Interviewer: The target is a NUDIX domain-containing protein from an unclassified Caballeronia, with this sequence: MRVRATVLVVRHDAVLLVRQRGGPWYLPGGEVRHNELVMAAAIRELHEGTGAEASAAAFMWQHVSAQHLHHVFRVAIPADARLFTNPGQGVDEVRWVNIPLLHTMPVTPGTKAILARAAGINGSVGRAPPWANKGFGAGRPADF

The starting minibinder is: DEEELKKLIEKRLKEVLEEYKKNNKKPKSVYELFQAFQKFLQKDPSLKERLEKNPGAFNYLFKLMREYLQ

A model of the two together, with the target as the first chain:
Amino acid sequence: MRVRATVLVVRHDAVLLVRQRGGPWYLPGGEVRHNELVMAAAIRELHEGTGAEASAAAFMWQHVSAQHLHHVFRVAIPADARLFTNPGQGVDEVRWVNIPLLHTMPVTPGTKAILARAAGINGSVGRAPPWANKGFGAGRPADF
Amino acid sequence: DEEELKKLIEKRLKEVLEEYKKNNKKPKSVYELFQAFQKFLQKDPSLKERLEKNPGAFNYLFKLMREYLQ
């Protein structure tokens, strides 16, 4: 089973999704490299796939799919961030998708499961999970 | 313990920032600073392992980095 870092970037009721043209939409992310921190992989994959530079990040949970162990991170990007595609990495499209409209589009089962869990934990994907503020006093950044 | 890990994070981040100061440089973003911190961790496997075992510590690290760059 391969280890994947998966990135949840949310603003209000929209989530950042990517895809290869003709394929289903999915959360940004990718394989964790040898000796790479899973948080570092999340930040790297977001940047490589979309051009976005993380301004904050918080671990949420692990999600097991058929082929991957996902480490899911809530990530913030600057409000004025410019987003780019990266066809060389299989990212042909980058889109902010209104979460209520997700049912109208082809989304990978893993992404659906992750988004459903995020919504169930806080009642809305747009809210920081309660555990992000516990233990270290650091909580989520103000831009979440 | 949690307070010990916070102190280690603070100490190691300070060391990364001192490296920038020695070279008359300043990190341009949280993204850049995190990448520098990650490279430092390859020399400190004990801290790397503790961060992997305690995901909440990443939140503290990012808080410190953001405050420094403000």
């Amino acid at each position: 089973m391969r280890v994947r870092a998966t990135v949840l970037v949310v603003r209000h009721d929209a989530v950042l999704l990517v895809r290869q043209r003709g394929g289903p939409w999915y959360l940004p992310g990718g394989e964790v490299r040898h000796n790479e921190l899973v948080m570092a992989a999340a930040i790297r994959e977001l940047h490589e796939g979309t051009g976005a530079e993380a301004s904050a990040a918080a671990f949420m949970w692990q999600h097991v799919s058929a082929q991957h162990l996902h480490h899911v991170f809530r990530v913030a990007i600057p409000a004025d961030a410019r987003l780019f595609t990266n066809p060389g990495q299989g990212v042909d499209e980058v889109r902010w998708v209104n979460i209520p409209l997700l049912h109208t589009m082809p989304v990978t089962p893993g992404t659906k499961a992750i988004l459903a869990r995020a919504a169930g934990i806080n009642g809305s994907v747009g809210r920081a999970p309660p555990w992000a503020n516990k233990g270290f006093g650091a909580g989520r950044p103000a831009d979440f | 313990d949690e307070e010990e890990l916070k102190k280690l994070i603070e100490k190691r981040l300070k060391e990364v920032l001192e490296e920038y100061k020695k070279n008359n440089k300043k990190p341009k973003s949280v993204y850049e600073l995190f990448q520098a911190f990650q490279k430092f961790l390859q020399k400190d496997p004990s801290l790397k392992e503790r961060l992997e075992k305690n995901p909440g510590a990443f939140n503290y690290l990012f808080k410190l980095m953001r405050e420094y760059l403000q």

Designer: Every structure and binding outcome here is a computed prediction, not a laboratory measurement.

Interviewer: The first step is p.Glu52Asn, at a binder glutamate that rests against target Leu37. What happens?

Designer: Predicted binding is greatly improved, and this becomes the reference, the design to beat. Asn52 hydrogen-bonds to the backbone of target Glu36 and Val38 while touching Leu37. The shorter side chain probably fits this stretch of backbone better.

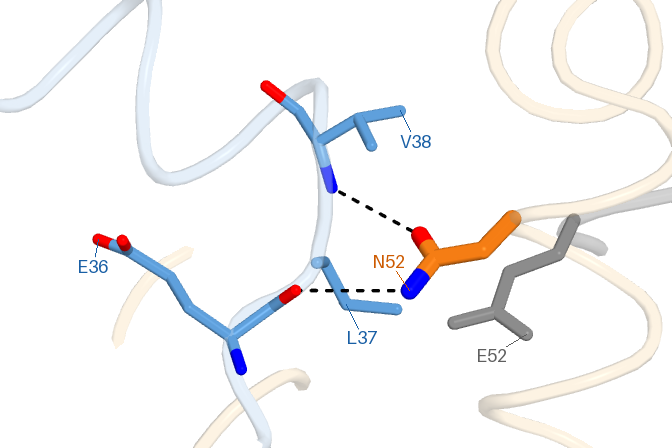
Binder p.Glu52Asn, with the old side chain gray, the new one orange, and target Glu36, Leu37 and Val38 blue. Only one of the repeated predictions is pictured each time, with dashes for its possible hydrogen bonds; a bond that most other predictions lack is treated as absent in the text.

Interviewer: Next come p.Glu2Ser, p.Lys6Arg and p.Phe62Tyr. Binder Glu2 and Lys6 touch target Phe136, while Phe62 covers target Met39, Ile43, Ala56 and Ala57.

Designer: The trio scores far below the reference. The binder shifts, Ser2 and Arg6 make no lasting contact, and Tyr62 keeps only target Ala56. A hydroxyl may suit that nonpolar patch poorly, but its effect isn't isolated.

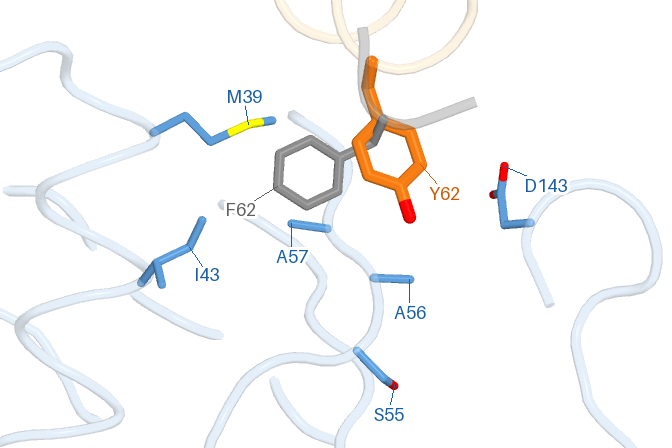
Binder p.Phe62Tyr with target Met39, Ile43, Ala56 and Ala57.

Interviewer: What about p.Ala57Val, p.Phe58Tyr and p.Arg66Phe? Binder Ala57 meets target Phe136, Phe58 spans target Leu37 to Met39, and Arg66 forms a salt bridge with target Asp143.

Designer: Together they are predicted to diminish binding sharply. Tyr58 adds a hydrogen bond to the backbone of target Val38, but Val57 disengages and the salt bridge disappears. Any of the three could be responsible.

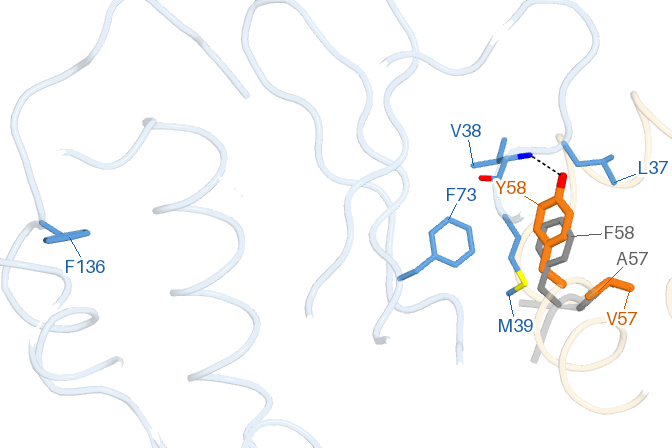
Binder p.Phe58Tyr and p.Ala57Val with target Leu37, Val38, Met39, Phe73 and Phe136.

Interviewer: And p.Phe58Trp alone, enlarging the ring that lies on target Leu37, Val38 and Met39?

Designer: It comes out far behind in the prediction. Trp58 loses target Val38, and binder Phe34 and Leu51 leave target Leu37. The larger ring may disturb the fit of its neighbours.

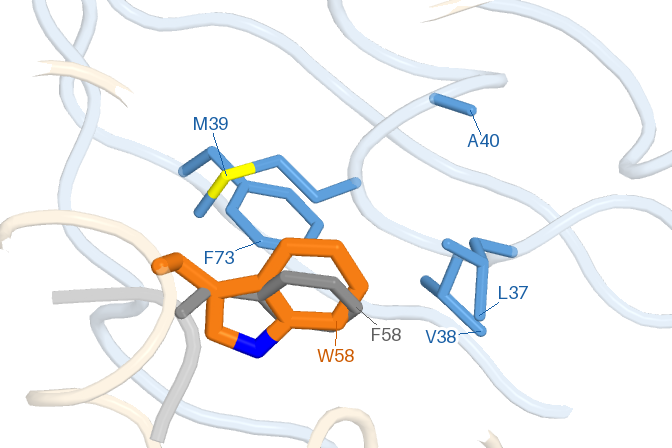
Binder p.Phe58Trp with target Leu37, Val38 and Met39.

Interviewer: Now p.Leu5Ala, p.Gly56Leu and p.Arg66Phe. Binder Leu5 contacts target Phe136, Gly56 grazes target Phe59 and Phe136, and Arg66 pairs with target Asp143.

Designer: Predicted binding is much reduced. Leu56 settles against target Phe59, but Ala5 loses contact and Phe66 only brushes target Ser55. Both combinations containing p.Arg66Phe fall behind, which casts suspicion on it without proving anything.

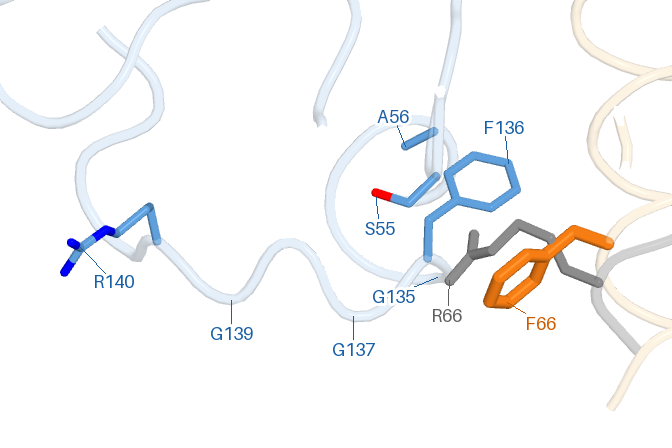
Binder p.Arg66Phe with target Ser55, Ala56 and Phe136.

Interviewer: Binder Tyr31 touches target Ile43 and Glu53 and hydrogen-bonds to His47. What does p.Tyr31Arg do?

Designer: The design is predicted to bind far more tightly and becomes the reference. Arg31 keeps the interactions with target Ile43 and His47 and adds a salt bridge to Glu53. That charge pairing is the likely gain, with arginine's long stem standing in for the ring.

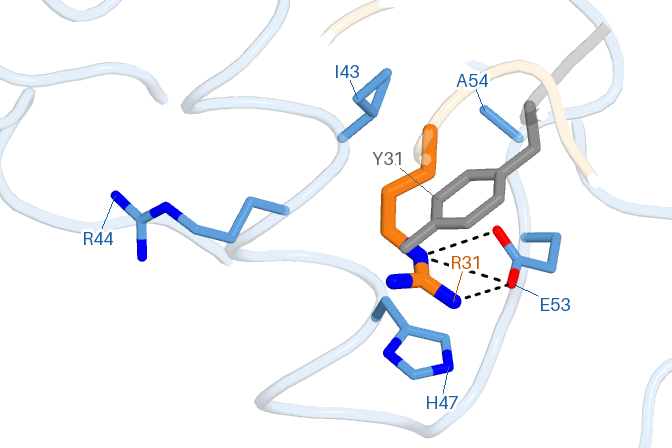
Binder p.Tyr31Arg with target Ile43, His47 and Glu53.

Interviewer: Binder Gln38 lies along target Glu36 and Leu37, hydrogen-bonding to the latter's backbone. How does p.Gln38Tyr fare?

Designer: It scores far below the reference. Tyr38 touches target Asn35 and Leu37, giving up Glu36 and the hydrogen bond. A rigid ring probably cannot follow this loop as glutamine does.

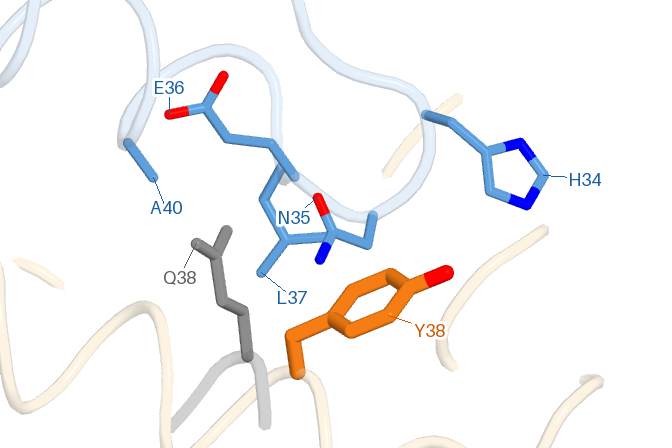
Binder p.Gln38Tyr with target Asn35, Glu36 and Leu37.

Interviewer: Then p.Phe62Ile, where the binder's ring now covers target Met39, Ile43 and Ala54 through Ala57?

Designer: Predicted binding is greatly reduced. Ile62 reaches only target Met39, and binder Arg31 loses its hydrogen bond to target His47. Being hydrophobic seems insufficient here, as the patch appears to need a broad, flat side chain.

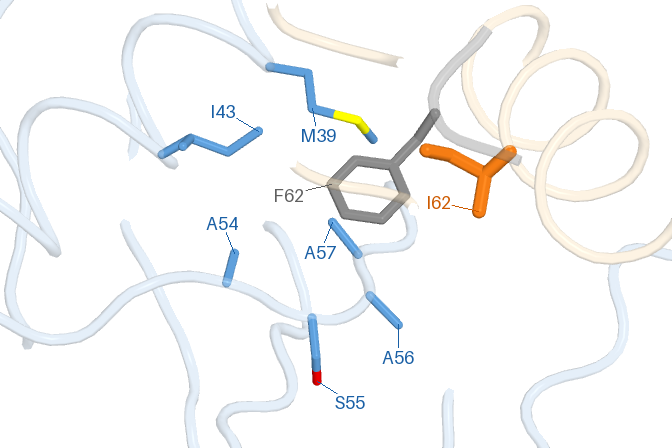
Binder p.Phe62Ile with target Met39, Ile43 and Ala54 through Ala57.

Interviewer: What if p.Gln38Ile replaces the glutamine beside target Glu36 and Leu37?

Designer: That design is predicted to bind much more weakly. Ile38 leaves both residues for target Ala40. A short side chain that branches near its own backbone may be unable to reach along the loop.

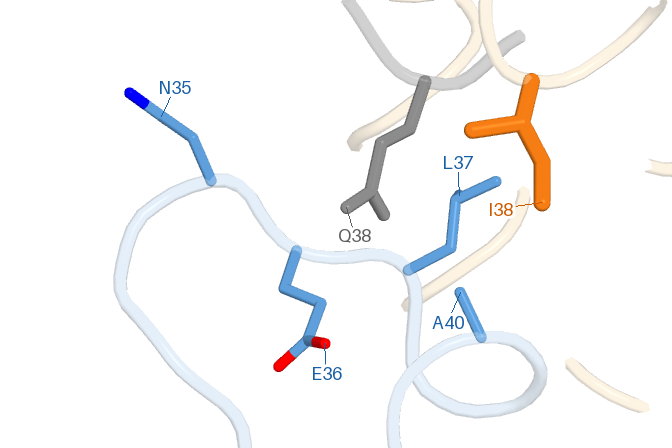
Binder p.Gln38Ile with target Glu36, Leu37 and Ala40.

Interviewer: In the current reference, binder Asn52 hydrogen-bonds to the backbone of target Val38. What follows from p.Asn52Asp?

Designer: Predicted binding is essentially unchanged, so Asn52 stays. Asp52 lacks that bond and just skims target Leu37. This suggests that asparagine's advantage over glutamate owes more to compact size than to that hydrogen bond or the removal of charge.

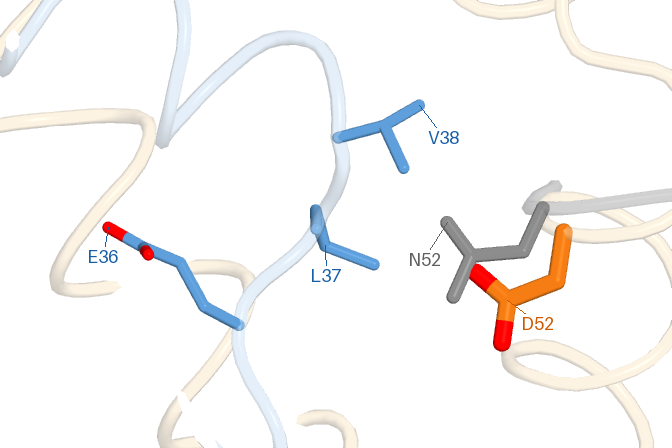
Binder p.Asn52Asp with target Glu36, Leu37 and Val38.

Interviewer: The next step combines p.Leu5Tyr, p.Gln38His and p.Lys48His. Binder Leu5 touches target Phe136, Gln38 bonds to the backbone of target Leu37, and Lys48 bonds to target Asn35.

Designer: The combination comes out far behind in the prediction. Tyr5 keeps target Phe136, and both histidines hydrogen-bond to the backbone of target Asn35, but His38 leaves Leu37. That departure may be costly, though the mutations can't be separated.

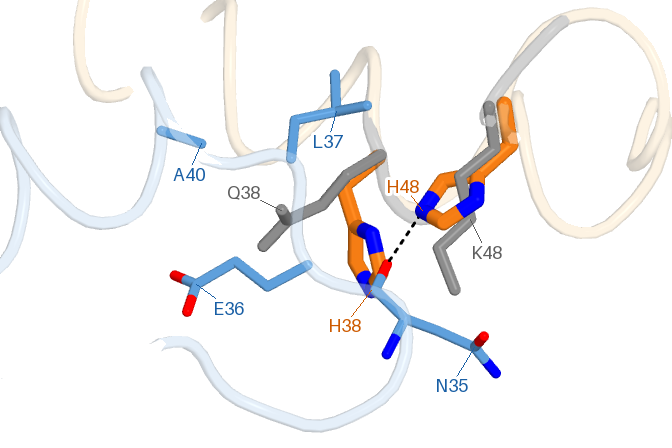
Binder p.Gln38His and p.Lys48His with target Asn35, Glu36 and Leu37.

Interviewer: How about p.Lys48Phe, p.Gly56Glu and p.Arg66Lys? Binder Lys48 bonds to target Asn35, Gly56 hardly reaches target Phe59, and Arg66 now bonds to the backbone of target Ser55.

Designer: They are predicted to boost binding, and all three enter the reference. Phe48 lies across target Asn35, Glu36 and Leu37, Glu56 meets target Phe59, and Lys66 touches target Ser55. Wider coverage of the loop may help, but no single mutation can take the credit. Meanwhile, binder Glu2 and Lys6 no longer rest on target Phe136.

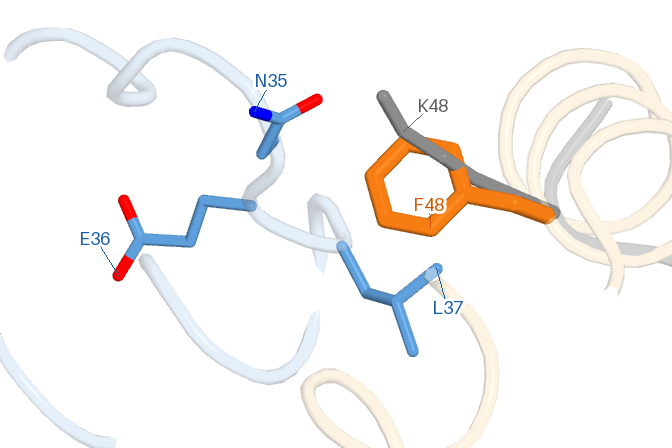
Binder p.Lys48Phe with target Asn35, Glu36 and Leu37.

Interviewer: Now p.Gln38Met, p.Phe48Gln and p.Phe58Leu, at binder residues that between them cover target Asn35 through Met39.

Designer: The prediction is about level, and the reference stands. Met38 keeps target Glu36 and Leu37 and adds Ala40, without the hydrogen bond. Gln48 retains only target Asn35, and Leu58 only target Met39. Flexible methionine may be a fair substitute for glutamine, although gains and losses could be cancelling.

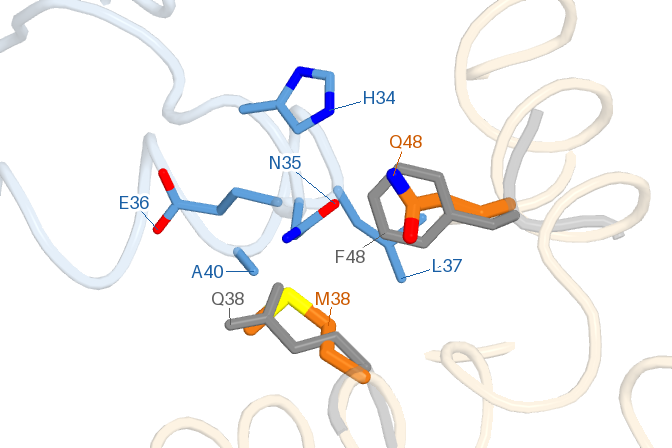
Binder p.Gln38Met and p.Phe48Gln with target Asn35, Glu36, Leu37 and Ala40, the old binder overlaid on the new pose.

Interviewer: Binder Val30 makes only glancing contact with target Ile43. What does p.Val30Leu bring?

Designer: It scores far below the reference. Leu30 reaches target Ile43 and Ala54, but binder Phe62 loses target Met39, Ala54 and Ser55. The extra bulk seems to win its contacts at the expense of a more valuable neighbour.

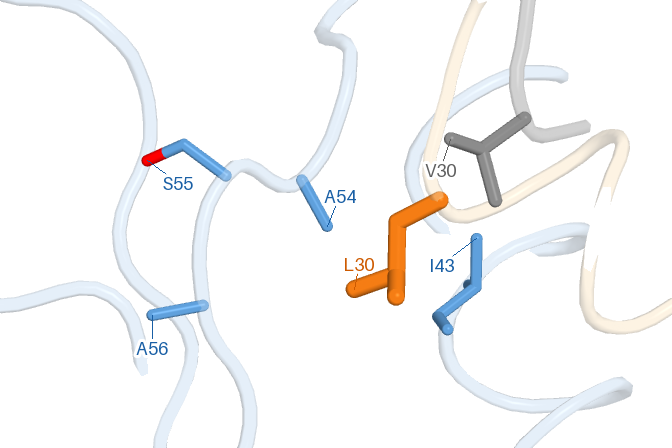
Binder p.Val30Leu with target Ile43, Ala54 and Ser55.

Interviewer: And p.Gln38Asp, again at the glutamine running along target Glu36 and Leu37?

Designer: Predicted binding is reduced. Asp38 preserves those contacts and the backbone hydrogen bond, but places a negative charge near target Glu36. Repulsion between the acids is the likely cost.

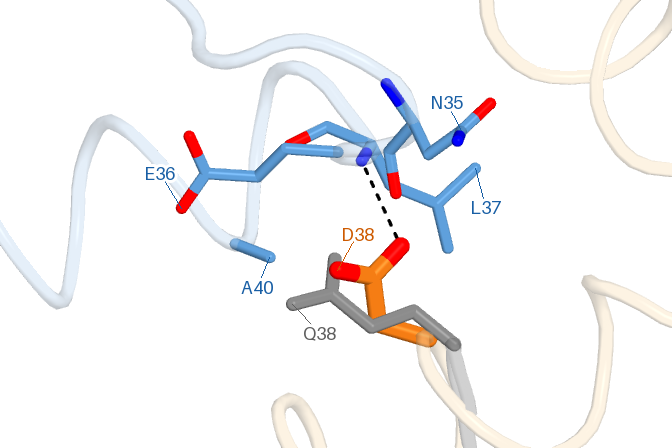
Binder p.Gln38Asp with target Glu36 and Leu37.

Interviewer: Binder Phe62 sits on target Met39 and Ala54 through Ala57. How does p.Phe62Leu compare?

Designer: It is predicted to bind far more weakly. Leu62 holds target Met39, Ala56 and Ala57 but misses Ala54 and Ser55, and binder Arg31 again loses its bond to target His47. As with isoleucine, a smaller aliphatic group apparently cannot replace the ring.

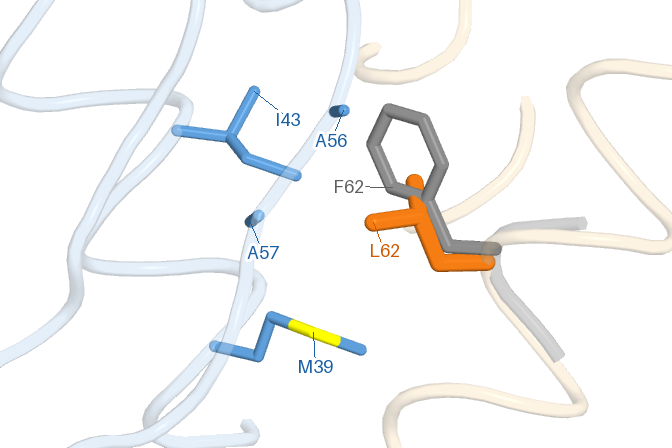
Binder p.Phe62Leu with target Met39, Ile43, Ala56 and Ala57, the old binder overlaid on the new pose.

Interviewer: What about p.Asn52Phe? Binder Asn52 currently touches target Leu37 and bonds to the backbone of Glu36 and Val38.

Designer: That mutation is predicted to diminish binding greatly. Phe52 forms neither bond and only grazes target Val38 and His71. Since aspartate is tolerated and glutamate does poorly, the ring is probably too large for this spot.

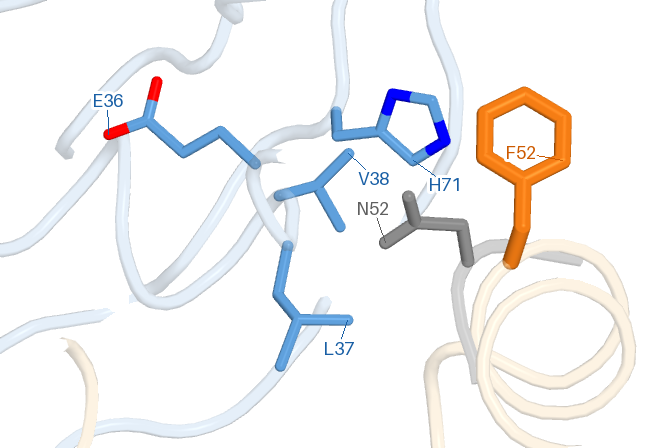
Binder p.Asn52Phe with target Glu36, Leu37, Val38 and His71.

Interviewer: And p.Phe58Val, at the ring spanning target Leu37, Val38 and Met39?

Designer: It comes out behind in the prediction. Val58 touches only target Met39, and binder Asn52 loses its hold on target Glu36 and Leu37. Valine may be too small to fill the space, where tryptophan seems too large.

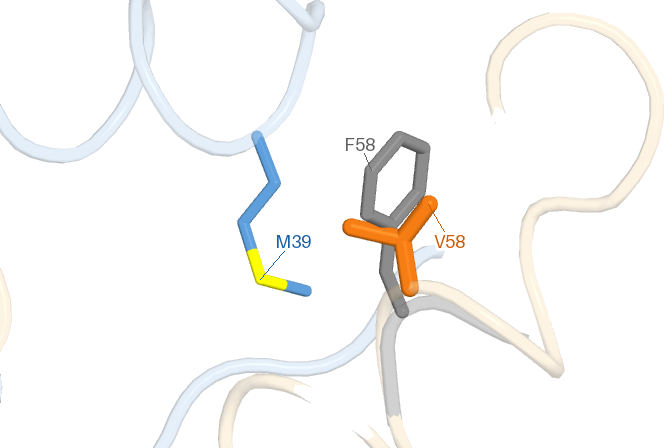
Binder p.Phe58Val with target Met39, the old binder overlaid on the new pose.

Interviewer: Which design is best overall?

Designer: The one carrying p.Tyr31Arg, p.Lys48Phe, p.Glu52Asn, p.Gly56Glu and p.Arg66Lys. It is predicted to bind far more tightly than the start, and its interface is modelled with confidence. Its sequence is: DEEELKKLIEKRLKEVLEEYKKNNKKPKSVRELFQAFQKFLQKDPSLFERLNKNPEAFNYLFKLMKEYLQ

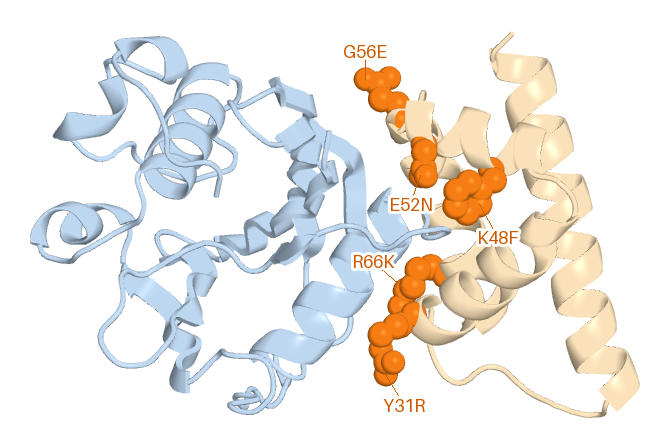
The final complex, with the target pale blue, the binder pale orange and the mutated side chains as orange spheres.

Interviewer: So what does this target want from a binder?

Designer: The predictions favor a close fit in two neighbouring areas. One is target Asn35 through Met39, where binder Phe34, Phe37, Phe48, Leu51 and Phe58 gather around target Leu37. There, binder position 52 does best with a compact polar side chain, asparagine or aspartate. Position 38 suits a flexible, uncharged one, glutamine or possibly methionine. Position 58 prefers phenylalanine to tryptophan or valine, with leucine tolerated in one combination.

The other area takes in target Ile43, His47 and Glu53 through Ala57. It favors arginine at binder position 31, pairing with target Glu53, and phenylalanine at binder position 62, spread over the target's small strand residues. Binder Phe48, Glu56 and Lys66 are supported only as a group.

The predictions argue against tyrosine, isoleucine or aspartate at binder position 38, a large residue at 52, leucine or isoleucine at 62, and added bulk at 30. They also caution against judging a mutation by its new contacts alone, since it can cost its neighbours theirs.